# Mutating a minibinder against a peptidase S24/S26A/S26B/S26C domain

The starting design was an 82-residue minibinder that laid its last two strands against a peptidase S24/S26A/S26B/S26C domain-containing protein from an Oscillospiraceae bacterium. All structures and binding changes here were predicted by computer, and none was measured in a lab.

Target sequence: MNNRIYKTTKELTPFIKEMLENNKSVQLTVTGNSMFPLFKHLRDTVTVKKTDDYKKYDIILYLRKNGELVLHRVVKVKDEVFYLCGDNQILIEYPIYKDQIMGKVTSFVRKGKSIKADSFISKFYAVFWCFLLKVRKPVIKALLKIWGFIKR

Starting binder: SAALVRAADIVADRLVADPAAGRAEDRFRIPTPRGERDITIIAYLLPSDPDGDVVLQFIDPGDLYRPVVFDRRRKRIYPVTV

This is the structural model for those sequences.
């Protein structure tokens, strides 16, 4: 594709990691739909910073074993294991360890409006959306199981 | 913006002219809808890029780093995405 409207992070991971390790705030453009409806592909940006600790509801930038940088929400922390899920997904990714986490979203620009991640509206959205995940996940899984049975 | 692209091109050209330095840096005053804005631009070579693209770091006030990729052939700035 010669529509060079963005560059993927794989080649740029060393630069991003170095900036974050040096306590810089780094602005990145969101791609894909995994954090929809909060973030939309190429519409919104996030500001990420490395911090000393990460907790439930944080949106974190982390490195998968395959070298992919990913931006997902912490839905659970237990025994130093992080459980991650995109806001538009039902599959929970674990185990994720602290040494894979490069930083968390501290603010973002959504539809051109700058919003702090620790604002009341951001916190309320996170709690509400994670509650909805708990409801929709078993429903969707049950429907997929029924669909698979019918198609057998 | 055209002004930002011109600034990026200046820093990128300096880098290419002296690649042994490994980076080039300059400060610019860029017009924006809210007035003029100081920005620092640092350019780095992408070691494995066949197109000769460069990485630019735009440093806004408050140490906000905005990495971008600059396509020197097309004179275009592309965002770094996640």
């Amino acid at each position: 594709m010669n529509n060079r409207i963005y560059k993927t992070t794989k080649e740029l991971t060393p630069f991003i990691k170095e900036m974050l390790e040096n306590n810089k705030s780094v602005q990145l453009t969101v791609t894909g739909n995994s954090m929809f409806p909060l973030f939309k592909h190429l519409r919104d940006t996030v500001t990420v910073k490395k911090t000393d600790d990460y907790k439930k509801y944080d949106i974190i930038l982390y490195l998968r074993k395959n070298g992919e940088l990913v931006l997902h929400r912490v839905v659970k922390v237990k025994d130093e294991v992080f459980y991650l899920c995109g806001d538009n997904q039902i599959l929970i990714e674990y185990p994720i360890y602290k040494d894979q986490i490069m930083g968390k979203v501290t603010s973002f620009v959504r539809k051109g409006k700058s919003i702090k991640a620790d604002s009341f509206i951001s916190k309320f959205y996170a709690v509400f959306w994670c509650f909805l995940l708990k409801v929709r996940k078993p429903v969707i899984k049950a429907l997929l199981k029924i669909w698979g049975f019918i198609k057998r | 913006s055209a002004a930002l692209v011109r600034a990026a091109d200046i820093v990128a050209d300096r880098l290419v002219a002296d690649p042994a330095a490994g980076r080039a840096e300059d400060r610019f005053r860029i017009p924006t809808p809210r007035g003029e804005r100081d920005i620092t631009i640092i350019a780095y070579l992408l070691p494995s890029d066949p197109d000769g693209d460069v990485v630019l770091q735009f440093i806004d006030p408050g140490d906000l780093y905005r990495p971008v990729v600059f396509d020197r052939r097309r004179k275009r700035i592309y965002p770094v995405t996640v």

Binder Tyr65, in strand 4, paired its backbone with target Ser25 and Gln27. In strand 5, binder Pro79 paired with target Lys7, and binder Val80 and Val82 with the target strand carrying Thr29 and Thr31. Binder Tyr44, Leu46, Val55, Pro67 and Val69 covered a hydrophobic helix face formed by target Leu12, Phe15 and Met19.

Each step mutated the template, meaning the best binder so far. Mutations came in groups, so their individual effects could only be inferred.

## The C-terminus and the helix face

Step 1, R74Y+V82I, left predicted affinity about unchanged and was not kept. Binder Ile82 retained valine's backbone hydrogen bonds and its contacts with target Leu28, Leu61 and Leu71, but lost Leu69. Binder Tyr74 met target Asn2 and removed a positive charge near target Arg4, while binder Thr81 lost its hydrogen bond to target Lys7. Small gains and losses may have cancelled.

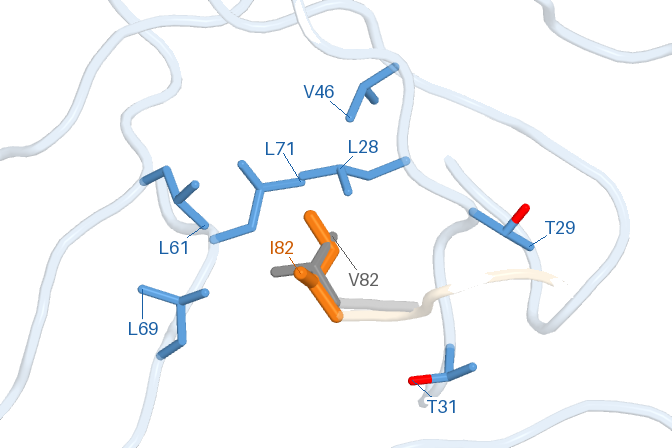
V82I, with the old side chain in gray, the new one in orange, and target residues including Leu28, Leu61, Leu69 and Leu71 in blue. Each close-up shows one of several predicted models, with close polar atoms joined by dashes; some don't hold up in repeat predictions, and the text doesn't count them.

Step 2, L46T+Y65E+Y78E, came out behind in the prediction. The variant could not be placed reliably, leaving only the old contacts as clues. Binder Leu46 had touched target Leu12, binder Tyr65 had covered target Met19 and Lys24, and binder Tyr78 had lain along target Arg4, Ile5 and Tyr6. Smaller, more polar side chains probably covered these surfaces poorly.

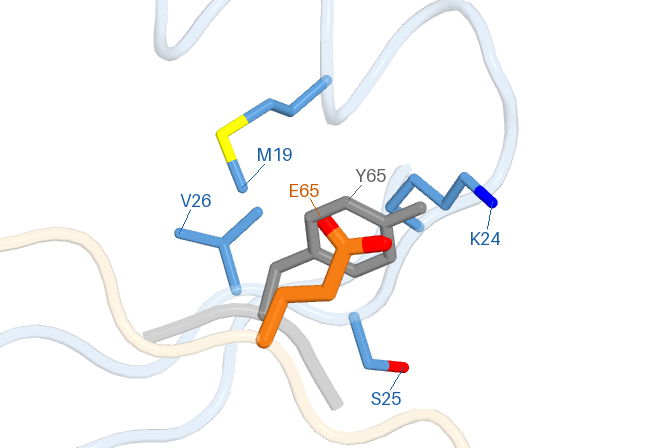
Y65E beside target Met19, Lys24, Ser25 and Val26.

With L64Q+V69Q+T81W in step 3, predicted affinity decreased sharply, and no dependable binding arrangement emerged. Binder Leu64 had rested on target Ser25, and binder Val69 on target Lys7 and Leu12. Glutamine may have been too polar beside that leucine, or tryptophan too bulky for binder Thr81's place among target Tyr6, Thr29 and Thr31.

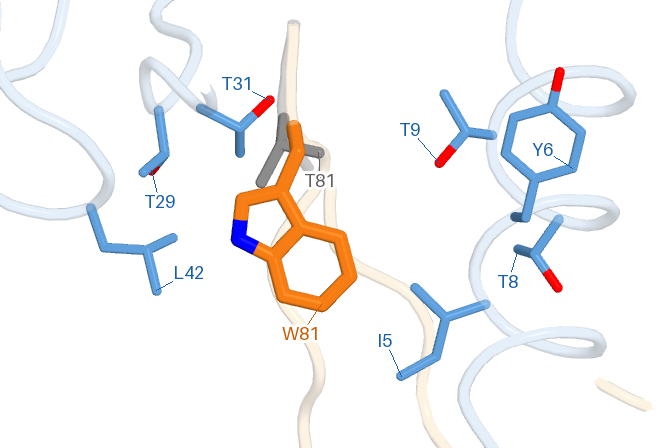
T81W among target Ile5, Tyr6, Thr29, Thr31 and Leu42.

Step 4, D71A+P79S, was far inferior by the score, and its placement was uncertain. Binder Asp71 had only grazed target Arg4, though its charge may have helped there. Binder Pro79 had sat against target Ile5 and Tyr6, and serine offered less nonpolar surface and a looser backbone. Either mutation could have been responsible.

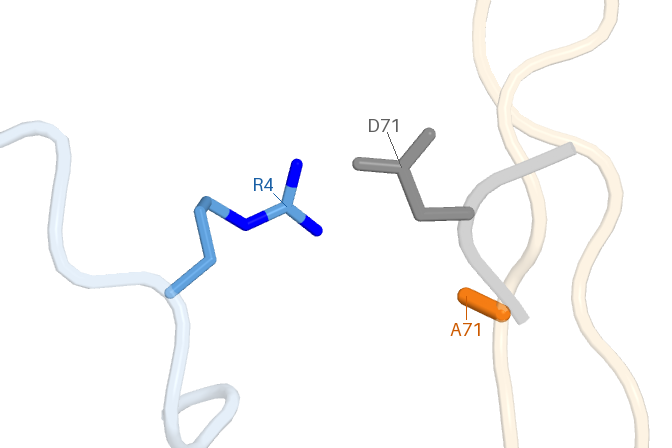
D71A near target Arg4, with the variant laid onto the template's pose.

V69Y+R74S+V82H, in step 5, came out far behind in the prediction, without a trustworthy model of the complex. Both binder valines had faced target leucines: Val69 met Leu12, and Val82 the cluster around Leu28. Larger rings bearing polar groups plausibly fitted badly, outweighing any relief of repulsion near target Arg4.

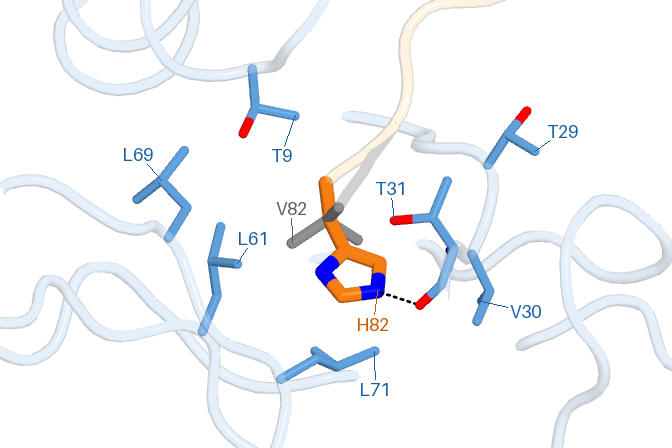
V82H with target Thr29, Thr31, Leu61, Leu69 and Leu71.

Step 6, L46I+D51E+R66G, decreased predicted affinity. Binder Ile46 still touched target Leu12, and binder Glu51 gained a salt bridge to target Arg4. However, binder Gly66 gave up arginine's packing against target Gln27, and its neighbors Leu64 and Tyr65 lost theirs against target Ser25, Met19 and Lys24. Glycine, a poor strand former, may have loosened strand 4 by more than the salt bridge could repay.

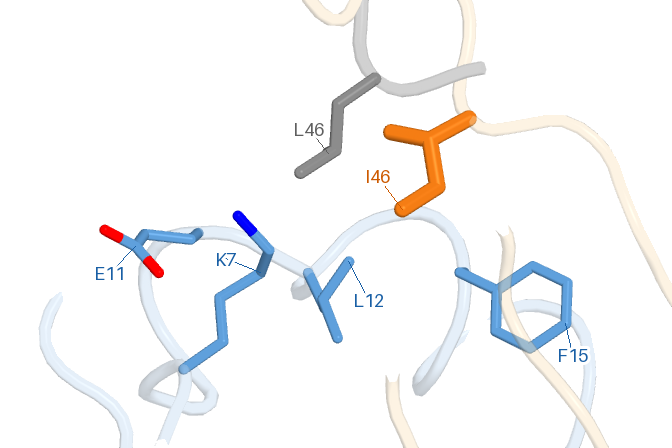
L46I beside target Lys7, Glu11, Leu12 and Phe15.

In step 7, D63E+R66N+P67E was much inferior by the score and could not be positioned with confidence. Binder Asp63 had been peripheral, whereas binder Arg66 had leaned on target Gln27 and binder Pro67 on target Met19 and Val26. Putting a carboxylate against that nonpolar pair was a likely cost.

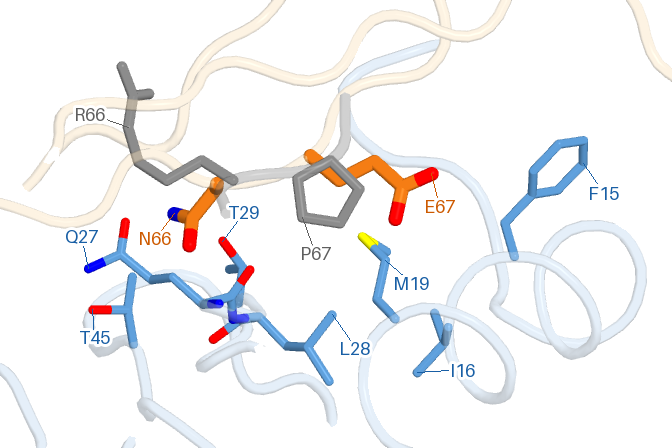
P67E and R66N laid onto the template's pose, near target Phe15, Ile16, Met19, Gln27 and Leu28.

Predicted affinity decreased with L46Q+R74H+V82T in step 8, and the binding geometry was unresolved. Binder Leu46 and Val82 had both contacted target leucines, and both became polar. Threonine has roughly valine's shape, but its hydroxyl may have lacked a partner in the leucine cluster.

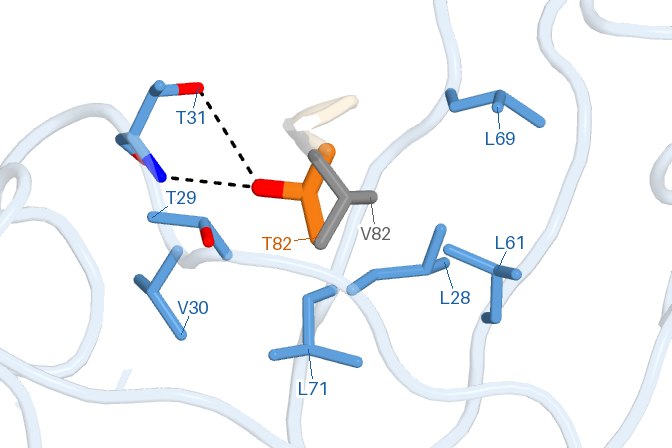
V82T with target Leu28, Val30, Leu61, Leu69 and Leu71.

Step 9, R66H+V69Y+V82W, fell far behind the template in the prediction. The new contacts could not be trusted, but large aromatics had again replaced the binder valines facing target Leu12 and Leu28, which suggested crowding. Changing binder Arg66 beside target Gln27 may also have contributed.

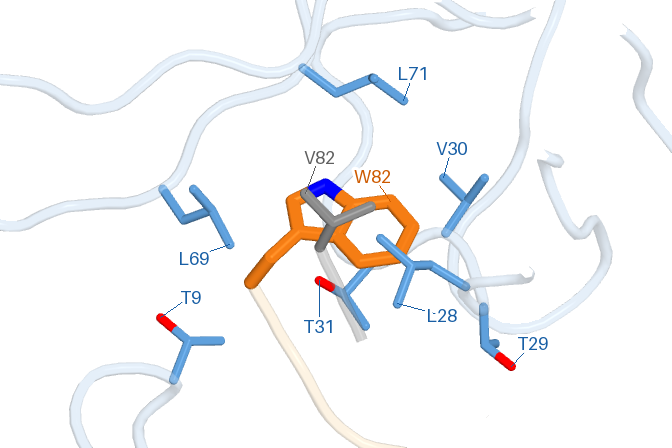
V82W with target Leu28, Thr29, Thr31, Leu69 and Leu71.

L46F+R74K, in step 10, finished about level by the score and was not carried forward. Binder Phe46 lay against target Glu11, where leucine had met target Leu12. Binder Lys74 made no lasting contact, and binder Thr81 gained a hydrogen bond to target Thr9. As in step 1, a variant that relieved the like-charge pairing with target Arg4 showed no net benefit.

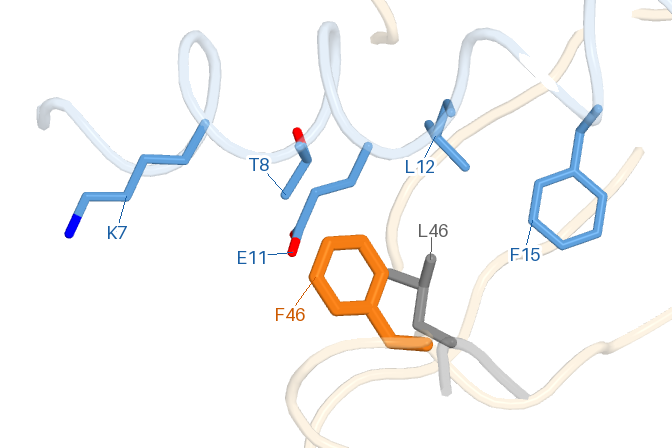
L46F beside target Lys7, Thr8, Glu11, Leu12 and Phe15.

Step 11, L64Y+V82A, brought a large decrease in predicted affinity and left the binder's position in doubt. Alanine was probably too short to reach the target leucines that binder Val82 had touched. The tyrosine replacing binder Leu64 beside target Ser25 could have added to the loss.

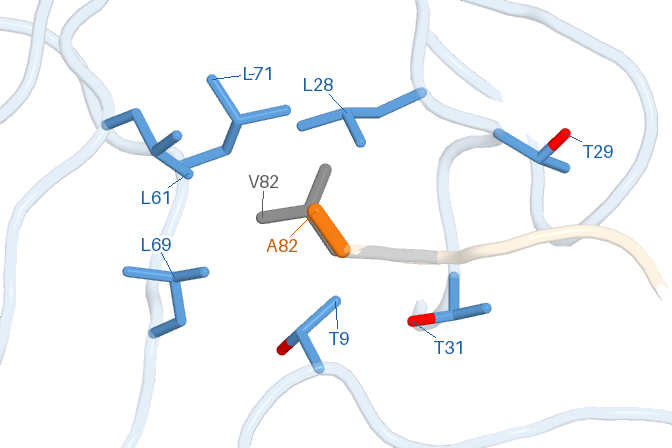
V82A with target Leu28, Leu61, Leu69 and Leu71.

In step 12, L45V+P67D+V82L was far inferior by the score, with no reliable fit to inspect. Binder Leu45 had only brushed target Phe15. As in step 7, an acid replaced binder Pro67 beside target Met19 and Val26, so the result could not be pinned on leucine at binder position 82. The starting design remained the template.

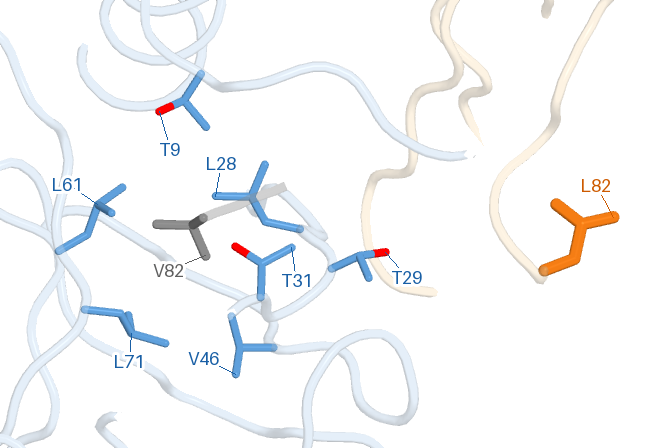
V82L laid onto the template's pose, near target Leu28, Val46, Leu61 and Leu71.

## Strand 5, the target's N-terminal strand and nearby loops

Step 13, D18N+L64I+T81V, increased predicted affinity and became the template. Binder Thr81 had hydrogen-bonded to the backbone of target Lys7. Valine instead paired its own backbone with target Tyr6 and Thr8, and nestled among target Ile5, Lys7, Thr29 and Thr31. This compact, strand-favoring residue may have encouraged a shift in strand pairing.

Binder Asn18 made no stable contact, and binder Ile64 only skimmed target Ser25 and Gln27. Elsewhere, binder Ser48 and Asp53 gained hydrogen bonds to target Glu11 and Tyr6, respectively. Binder Gln57 and Pro67 lost contact with target Met19, as did binder Tyr78 with target Ile5.

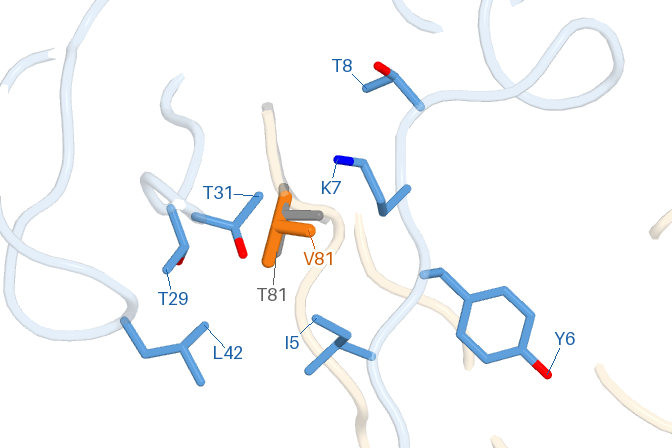
T81V among target Ile5, Tyr6, Lys7, Thr8, Thr29 and Thr31.

I42E+D49S+V54R, in step 14, came out ahead in the prediction and was carried forward. The mutated residues' contacts did not explain why. None had engaged the target steadily before, and afterward binder Glu42 and Arg54 merely grazed target Met19 and Tyr6, respectively.

The binder may have settled differently on the helix. Its Pro47 now met target Glu11, and its Leu56 met target Leu12 and Phe15. In exchange, binder Val55 left target Phe15, binder Arg66 left target Gln27, and binder Asp53 lost its bond to target Tyr6.

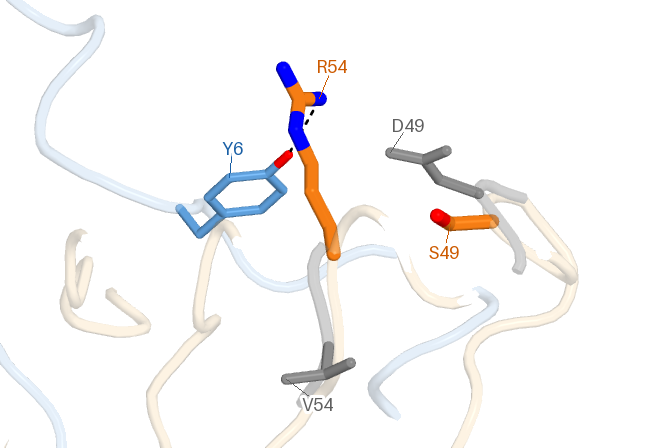
V54R and D49S, shown with target Tyr6.

Step 15, P61E+P79E, was superior by the score and became the template. Binder position 61 stayed out of contact. Binder Pro79 had by then been paired with target Tyr6, and glutamate kept that pairing while adding a backbone bond to target Arg4 and a hydrogen bond to target Thr29. Proline lacks a backbone NH, so replacing it plausibly extended the sheet. Serine had also offered an NH in step 4, but with a shorter side chain, the earlier strand pairing and D71A alongside.

Binder Phe58 and Arg76 also gained packing against target Ile16 and Arg4, respectively, while binder Ile64 lost contact with target Thr47.

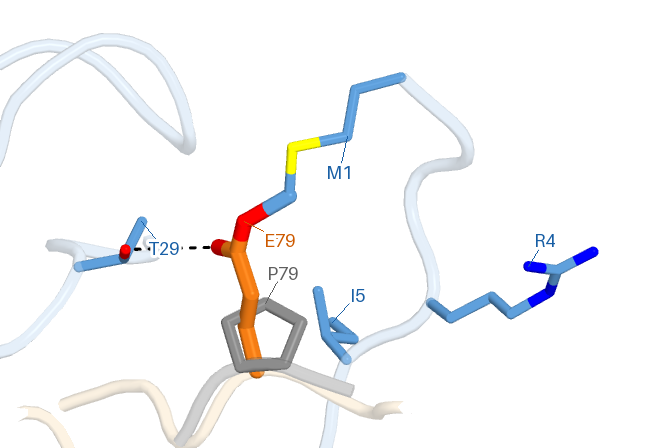
P79E with target Met1, Arg4, Ile5 and Thr29.

With S48P+V81F in step 16, predicted affinity decreased, so the template stayed. Binder Pro48 lost serine's hydrogen bonds to target Glu11, and binder Leu46 and Arg76 moved off target Glu11 and Arg4, respectively. Binder Phe81 kept the strand pairing and reached target Arg4 and Leu42, but left target Lys7. A new salt bridge from binder Arg54 to target Glu11 did not make up the difference. The ring appeared to be accommodated, so the lost loop bonds may have mattered as much as its bulk.

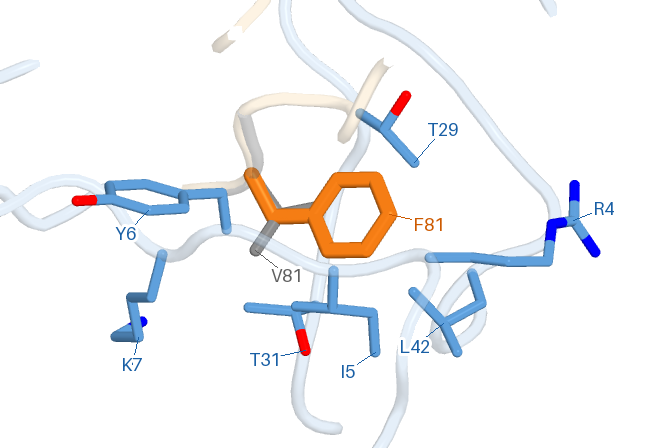
V81F among target Arg4, Ile5, Thr29, Thr31 and Leu42.

Step 17, V69F+V81E, came out far behind in the prediction and was dropped. Binder Phe69 kept valine's contact with target Tyr6 and added target Leu12. Binder Glu81 retained the backbone pairing and hydrogen-bonded to target Thr31, but no longer lay against target Lys7. Binder Glu79 lost its bond to target Thr29, and binder Arg76 its packing against target Arg4. Partly burying a charge close to binder Glu79 may have been costly, as may the added bulk at binder position 69.

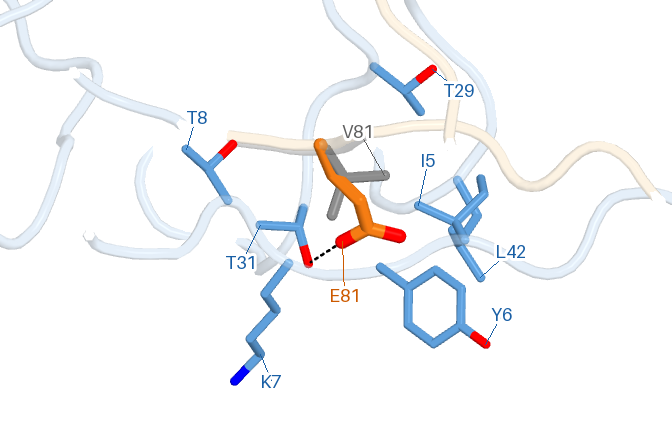
V81E among target Ile5, Tyr6, Thr8, Thr29 and Thr31.

## The whole interface

The best design was the template from step 15, which carried D18N+I42E+D49S+V54R+P61E+L64I+P79E+T81V. It was far superior to the start by the score, and its interface was predicted with confidence.

Final binder: SAALVRAADIVADRLVANPAAGRAEDRFRIPTPRGERDITIEAYLLPSSPDGDRVLQFIDEGDIYRPVVFDRRRKRIYEVVV

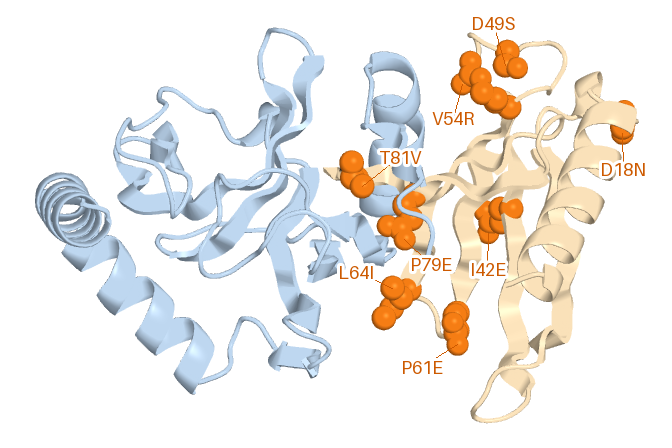
The final complex, with the target in pale blue, the binder in pale orange, and side chains that differ from the start as orange spheres.

The predictions favored a binder whose C-terminal strand paired with both the target's Arg4 to Thr8 stretch and its Thr29 to Thr31 stretch. On the binder, that meant a residue with a free backbone NH and a polar side chain at 79 (glutamate here), a compact nonpolar valine at 81, and valine or possibly isoleucine at 82 for the target's leucine cluster.

They also favored keeping binder Tyr65 paired with target Ser25 and Gln27, with small nonpolar residues at binder positions 67 and 69. Binder Tyr44, Leu46, Leu56 and Phe58 supplied hydrophobic cover for the target helix, binder Tyr78 covered target Arg4 and Ile5, and binder Ser48 hydrogen-bonded to target Glu11.

The binder changes to avoid, each seen only alongside other mutations, were acids at 65, 67, 78 or 81, aromatic rings at 69, 81 or 82, polar residues at 46 or 82, alanine at 82, glycine at 66 and proline at 48. In these predictions, an added salt bridge did not rescue a variant that had given up packing or hydrogen bonds elsewhere.